Nanobody variants against a SprT-like domain-containing protein

The starting design was a 116-residue nanobody (VHH) for which the model found no reliable placement on the target, a SprT-like domain-containing protein. The target sequence used here may represent a single domain.

Target: MNSPVETPYGAKVAFIRSRTAWATLFGEKPAEGVYGLCDWSGDTVCVGVFRGGLQTLCHECVHAALFILDGAGVDVTESNGEPLAYLTDFLFGKGRHALWATRACRPA

Starting nanobody: QVQLVESGGGLVQPRGSLRLSCAASGFSSSFSRFSWYRQAPGKEREMVSTIYLMYPDPNYSDSVKGRFTISRDNAKNTVYLHMNSLKPEDTAVYYCNARSGKESPWGQGTQVTVSS

Predicted structure:
């Protein structure tokens, strides 16, 4: 399990790839057909990506951003949705690094 | 003040059916999930089923798959547990739990007794 990522809204985000690790935190194992989950654990929003790769990560980062902005009292329709777009982009970058950071400098 | 109120418990014969309800009120944030848990005498509380705000497919424990169905009515902030093919080992107090941001309130429980 990777260290939680700080956000500017006071919430943290943790990225989890293991159904077993998820079950340890939440007391229930995700069903075999579940690609990803996103939910609060204390002050941390946990983003689980169990299958489906980057498409699942993207999907769950939208959920995480929505949870965080709701918790901060930010209306997601303000500024043409820029808070949602920025936070989703930020979380996706962090999650991709945390879950797919293979340091073979390949390919080109 | 956040409240979860369970109802629909009772005494039923084996292979019978019951529908439990959990009504939520007094909250300021959306619920990300609702869960049913149960606790039999002398045992730890265990998850039965969970339904999520943002995901279509519920989660079920292996012991209830195919027999129990969880559903929600978002307009009423109510979650149901349809229990079919009941067995004596389903006897327990059934608790509703929800998660709303950092809060995770519990209901007071409703007794389900399946007599042999």
């Amino acid at each position: 399990m990777n260290s939680p990522v700080e956000t500017p809204y006071g919430a943290k985000v943790a990225f989890i790839r293991s159904r077993t690790a998820w079950a340890t935190l939440f007391g229930e194992k995700p069903a075999e057909g579940v690609y990803g989950l996103c939910d609060w654990s204390g002050d941390t929003v946990c983003v689980g990506v169990f299958r489906g790769g980057l498409q699942t990560l993207c999907h769950e980062c939208v959920h995480a951003a929505l949870f965080i902005l709701d918790g901060a009292g930010v209306d997601v329709t303000e500024s043409n949705g820029e808070p949602l777009a920025y936070l989703t982009d930020f979380l996706f970058g962090k999650g991709r690094h945390a879950l797919w950071a293979t340091r073979a400098c390949r390919p080109a | 003040q956040v409240q979860l109120v369970e109802s629909g418990g009772g005494l039923v014969q084996p292979r019978g059916s019951l529908r439990l309800s959990c009504a939520a009120s007094g909250f300021s944030s959306s619920f990300s999930r609702f869960s049913w848990y149960r606790q039999a005498p002398g045992k730890e509380r265990e998850m039965v089923s969970t339904i999520y705000l943002m995901y279509p497919d519920p989660n079920y424990s292996d012991s209830v798959k195919g027999r129990f169905t969880i559903s929600r009515d978002n307009a009423k902030n109510t979650v149901y547990l349809h229990m079919n093919s009941l067995k004596p080992e389903d006897t327990a107090v059934y608790y509703c739990n929800a998660r709303s941001g950092k809060e995770s309130p519990w209901g007071q429980g409703t007794q389900v007794t399946v007599s042999s």

All structures and outcomes were computed, with variants judged by a score for the predicted interface and none by experiment. Each variant was built on, and compared with, the best design up to that point, called the parent. Residues are numbered sequentially along each chain, without an antibody numbering scheme, and all mutations are in the nanobody.

1. Y52W+M54V+Y55M changed CDR2 by enlarging one aromatic side chain, shortening a methionine to a branched valine and replacing a tyrosine with a flexible methionine. With the parent's placement uncertain, the original residues had no assignable partners. Predicted binding was reduced. The variant also lacked a dependable pose, so contacts could not explain the result, and no mutation could be singled out.

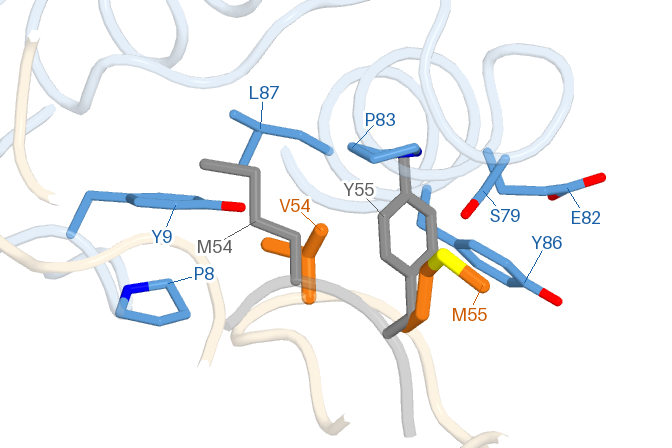
Y55M and M54V near target Y9, E82, P83 and Y86, with the parent overlaid on the variant's pose, old side chains in gray, new ones in orange and target residues in blue. Dashes in these pictures mark polar contacts in a single prediction; some don't hold up in repeat predictions, and the text doesn't count them.

2. Y55H exchanged the same CDR2 tyrosine, whose partners were still undefined, for a smaller and more polar ring. This variant ranked lower than the starting design. Its position on the target remained unresolved, leaving no structural basis for an explanation.

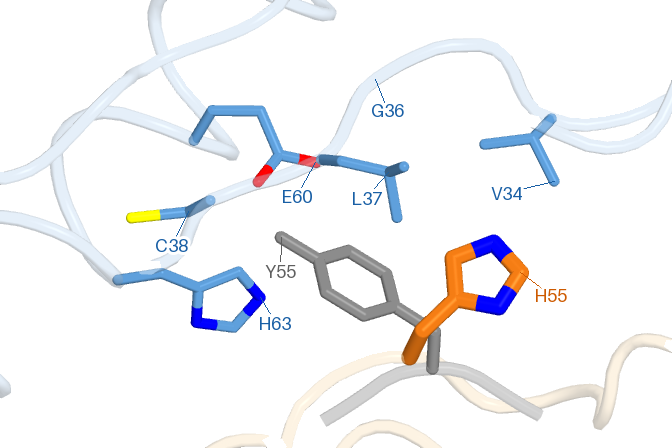
Y55H beside target L37, C38, E60 and H63.

3. F31M replaced a rigid aromatic side chain in CDR1, again without known target contacts, with a flexible hydrophobic one. The mutation was predicted to strengthen binding, and the variant became the parent. The nanobody now had an interpretable pose, although M31 itself made no consistent contact with the target. Any benefit was probably indirect, perhaps through the shape of CDR1.

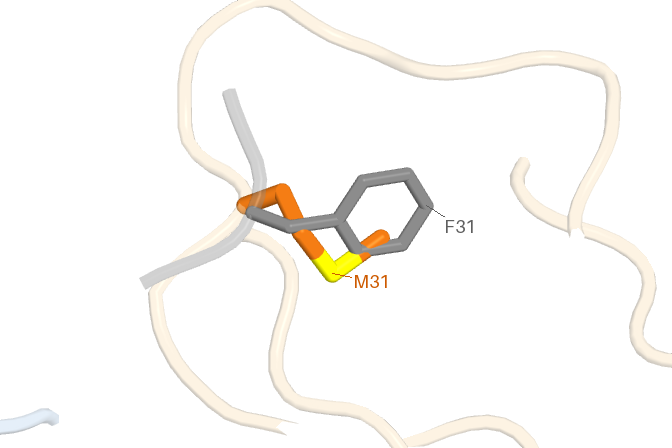
F31M, with no target residue near enough to be shown.

4. S29R put a long, positively charged side chain in CDR1, where the serine had only grazed D70 on a target helix. The result was a poorer predicted binder, and the model could no longer place it with confidence. Arginine might have been expected to pair with the aspartate, but its bulk may have been hard to accommodate there.

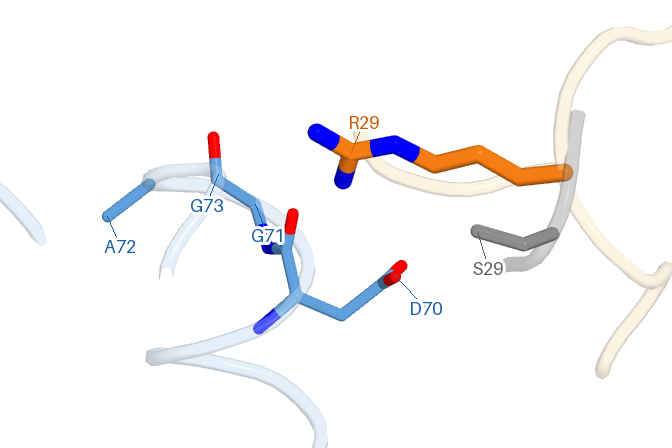
S29R near target D70, G71 and A72, with the variant overlaid on the parent's pose.

5. R33N substituted a short, neutral amide for the CDR1 arginine that formed a salt bridge with D39, on a strand of the target. Predicted binding was greatly reduced, and no reliable pose remained. Asparagine has neither the charge nor the reach of arginine, which suggested that the pairing with D39 helped to anchor the nanobody.

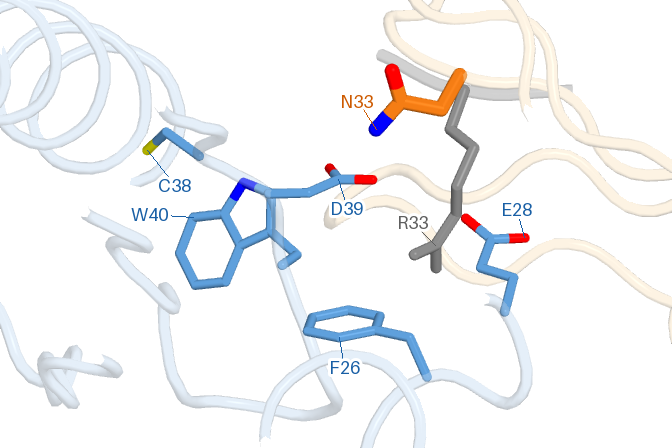
R33N near target F26, E28, D39 and W40, with the variant superimposed on the parent's pose.

6. S28N+T50R+G101R altered all three CDRs. In CDR1, S28 had no regular partner; in CDR2, T50 packed against and hydrogen-bonded to target E28; and in CDR3, G101 lightly brushed target W40. The combination was superior by the score and was carried forward whole. N28 stayed clear of the target, R50 formed a salt bridge with E28, and R101 lay against A11, W40 and D43, forming a salt bridge with the last. Nanobody R99 traded a hydrogen bond to the W40 backbone for a salt bridge with D39. Nanobody S30 gained a backbone hydrogen bond to W40 and S32 packed against D39, while Y52 lost its hydrogen bond to E28. Matching acidic target loops with arginines was a plausible source of the gain, but the mutations' separate shares were unknown.

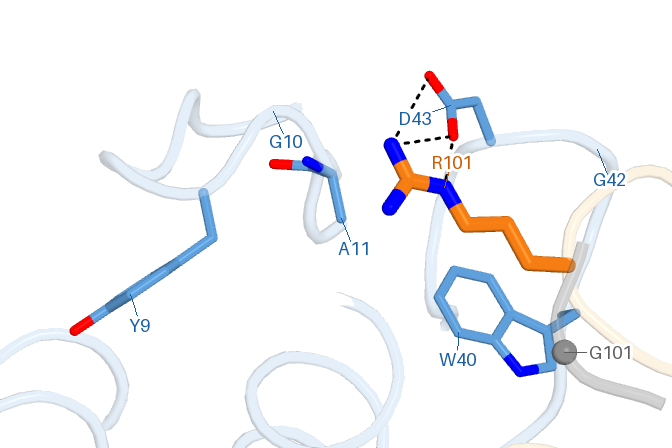
G101R among target A11, W40, G42 and D43.

7. D57V turned an acidic CDR2 residue with no persistent target contact into a branched hydrophobic one. The variant ranked far lower. V57 found no steady partner either, but the pose shifted: the nanobody's R50 and R99 lost their salt bridges to target E28 and D39, and its M54 came away from target L66. The aspartate may have supported the conformation of CDR2, an effect that target contacts alone would not reveal.

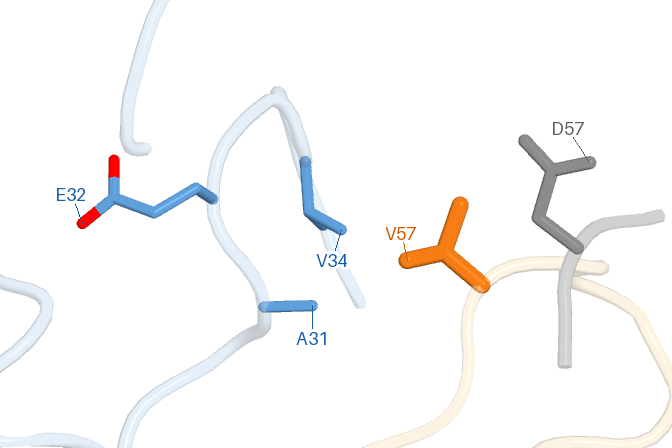
D57V near target A31, E32 and V34.

8. R101Y placed an uncharged aromatic ring at the CDR3 position where arginine packed against target A11, W40 and D43 and paired with the charge of D43. The change was predicted to weaken binding. Tyrosine touched the same residues but could not form the salt bridge. Elsewhere, nanobody R33 and R99 gained packing on D39 and F26 respectively, while the R99 salt bridge to D39 and a hydrogen bond from nanobody S29 to D70 disappeared. Filling this site apparently did not make up for losing the positive charge.

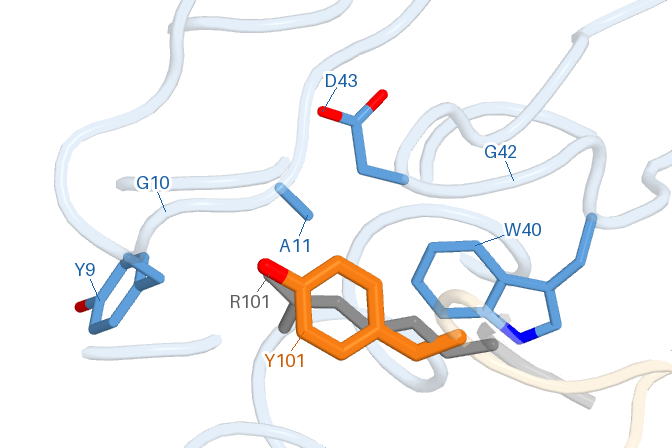
R101Y beside target A11, W40 and D43.

9. Y55L removed the ring and hydroxyl from a well-connected CDR2 residue. In this parent, Y55 rested against target L37, E60 and H63 and hydrogen-bonded to both E60 and the C38 backbone. The leucine variant was inferior by the score. L55 packed only against V34 and L37 and made neither hydrogen bond. Among other rearrangements, nanobody R33 lost its salt bridge with D39, and S30 took over from S29 in bonding to target D70. The site seemed to need polar contacts as well as hydrophobic bulk.

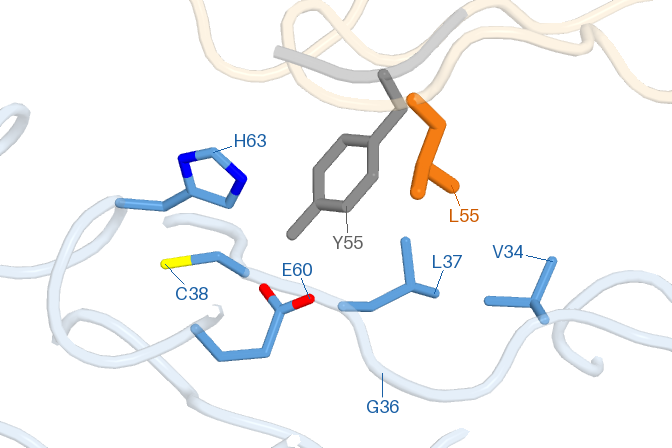
Y55L near target V34, L37, C38, E60 and H63.

10. Y55R introduced a positive charge in place of the tyrosine lying between the target's L37–C38 strand and the helix carrying E60 and H63. Predicted binding fell sharply. R55 did form a salt bridge with E60, but it reproduced neither the tyrosine's packing nor its bond to the C38 backbone. Charge pairing was evidently a poor substitute for the fit of the ring and its hydroxyl.

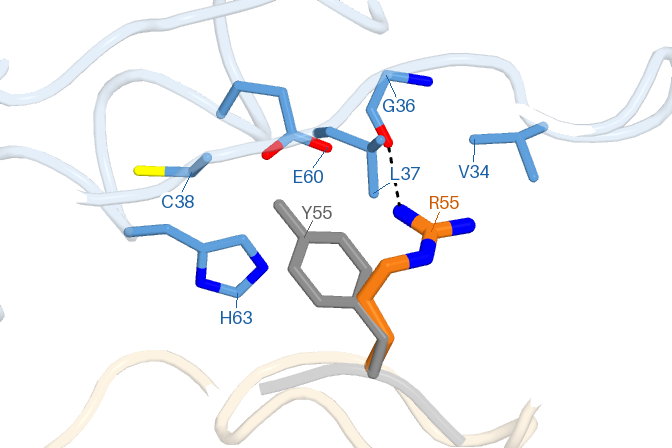
Y55R beside target L37, C38, E60 and H63.

11. R99N shortened and neutralized a CDR3 side chain that had a salt bridge with target D39 and packed against W40. This variant was a better predicted binder and replaced the parent. N99 hydrogen-bonded to D39 and to the W40 backbone. Nanobody R50 moved from a salt bridge with E28 to packing against it, while S30 gave up its bond to W40 and replaced S29 as the partner of D70. A compact amide may have fitted the target strand more closely, and with R33 also available to pair with D39, the charge at position 99 may have been dispensable.

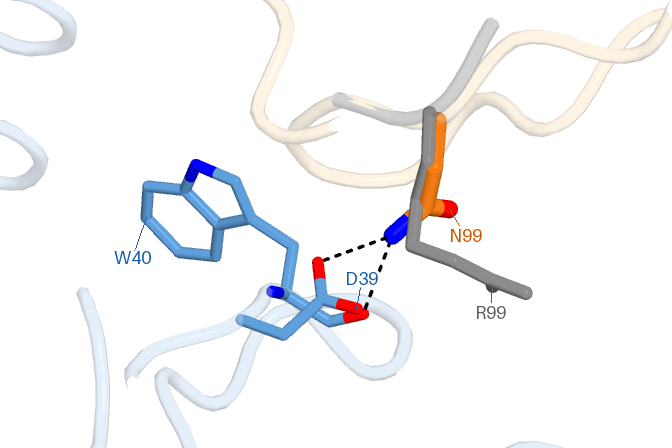
R99N next to target D39 and W40.

12. R101W brought the largest aromatic side chain to the CDR3 site where arginine contacted target A11 and W40 and formed a salt bridge with D43. It ranked below the parent. Tryptophan kept the packing and extended it to G10 and G71, but the salt bridge was gone, and nanobody R50 no longer packed against E28. As with tyrosine, the likely lesson was that charge mattered more here than aromatic surface.

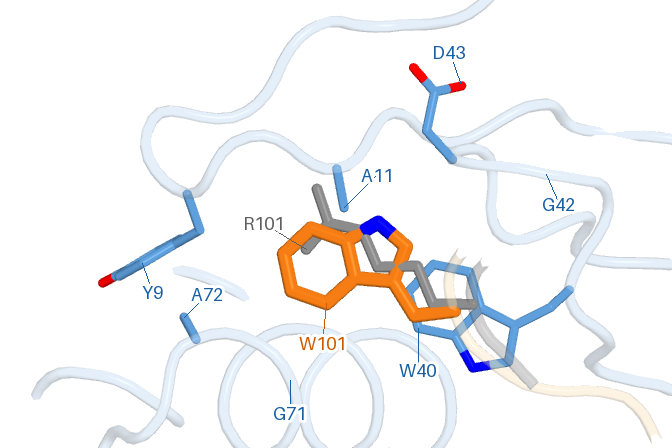
R101W among target A11, W40, D43 and G71.

13. R50Y+Y55L+S100D combined two CDR2 mutations with a new negative charge in CDR3. R50 had packed against target E28 and hydrogen-bonded to the F26 backbone, Y55 had engaged L37, C38, E60 and H63, and S100 had only skimmed W40 and G42. The set was predicted to weaken binding severely, and no trustworthy pose emerged. Y55L had already been unfavorable alone on an earlier parent, and D100 might have been repelled by the acidic target surface, but the effects could not be separated.

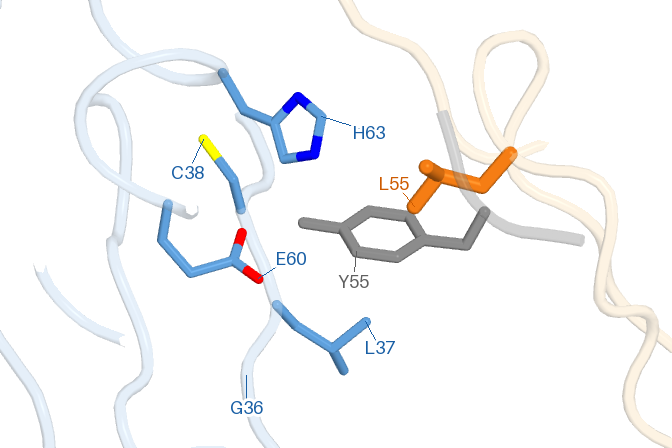
Y55L near target L37, C38, E60 and H63, with the variant laid over the parent's pose.

14. S32I+Y55W+S100T added bulk in each CDR. S32 had hydrogen-bonded to target D39 and packed against D39 and F67, Y55 had occupied its site by E60 and H63, and S100 had made glancing contact with W40 and G42. The variant was far inferior by the score and could not be placed reliably. Isoleucine and tryptophan each removed a hydroxyl and may have crowded the interface, although none of these mutations was tested alone.

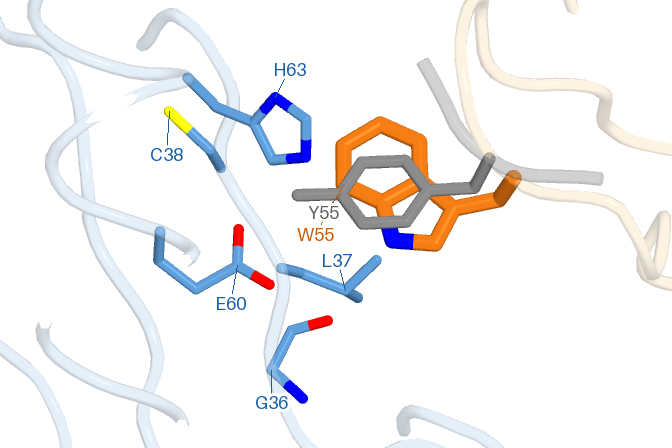
Y55W near target L37, C38, E60 and H63, with the variant aligned to the parent's pose.

15. N99G removed the side chain of the CDR3 residue that hydrogen-bonded to target D39 and the W40 backbone. The outcome was a much poorer predicted binder. Glycine retained only marginal contact with W40. Nanobody S29 and S30 gained contacts around D70 and W40, but R50, M54 and Y55 lost their packing against target E28, L66 and H63, respectively. The earlier benefit of asparagine therefore probably came from its hydrogen bonds, and not simply from removing arginine's bulk. Glycine may also have loosened CDR3.

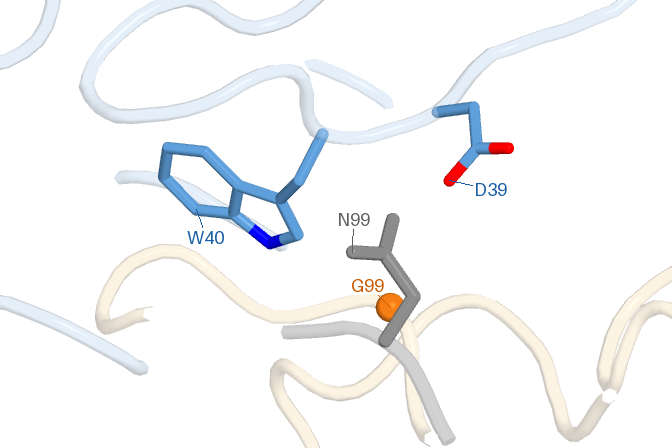
N99G beside target D39 and W40.

16. S32G+R50T+P56G trimmed one side chain in CDR1 and two in CDR2. S32 had contacted target D39 and F67, R50 had contacted F26 and E28, and P56 had no stable partner. Predicted binding was reduced, so the parent was retained. G32 only just reached D39 and F67, while T50 and G56 made no lasting contact. Nanobody R33 turned to F26 and lost its salt bridge with D39, and M47 and M54 lost their packing against E28 and L66. Both lost contacts and greater loop flexibility could have contributed, with no single mutation shown to be responsible.

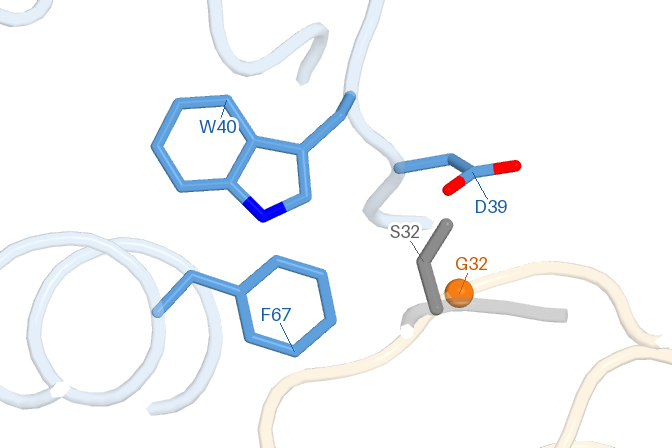
S32G near target D39, W40 and F67.

The best design overall was variant 11, carrying S28N+F31M+T50R+R99N+G101R. It ranked far higher than the starting design, although its predicted interface was only moderately confident.

Final nanobody: QVQLVESGGGLVQPRGSLRLSCAASGFNSSMSRFSWYRQAPGKEREMVSRIYLMYPDPNYSDSVKGRFTISRDNAKNTVYLHMNSLKPEDTAVYYCNANSRKESPWGQGTQVTVSS

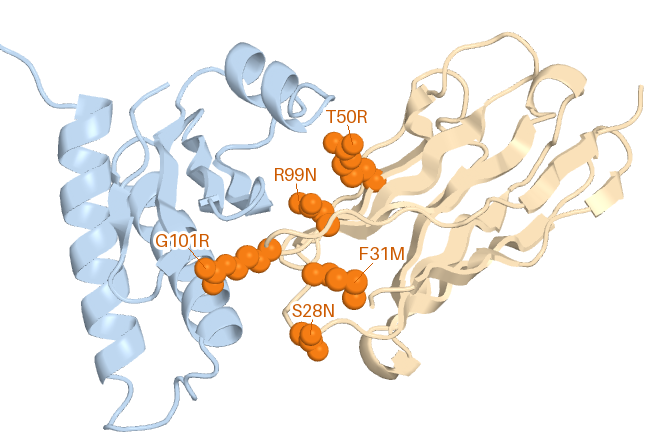
The final complex, with the target in pale blue, the nanobody in pale orange and side chains that differ from the start as orange spheres.

The predictions favored a binder centered on the target's L37–W40 strand, with D39 met by an arginine at nanobody position 33, an asparagine at 99 and a small hydroxyl side chain at 32. They favored tyrosine at 55, packing against target L37, E60 and H63 while hydrogen-bonding to C38 and E60, and arginine at 101, lying against W40 and pairing with D43. Supporting contacts, not tested in isolation, ran from nanobody R50 and framework M47 to target E28, Y52 to L37 and D39, M54 to the H63, L66 and F67 helix face, S30 to D70, and K102 to G42 and D43. Methionine at 31 and aspartate at 57 were preferred despite having no steady target contact.

The predictions argued against replacing Y55, neutralizing R33, putting aromatics at 101, glycine at 99 or valine at 57. They also gave no support to adding positive charge indiscriminately on this acidic surface: arginine was favored at 33 and 101, but lost to serine at 29, tyrosine at 55 and asparagine at 99.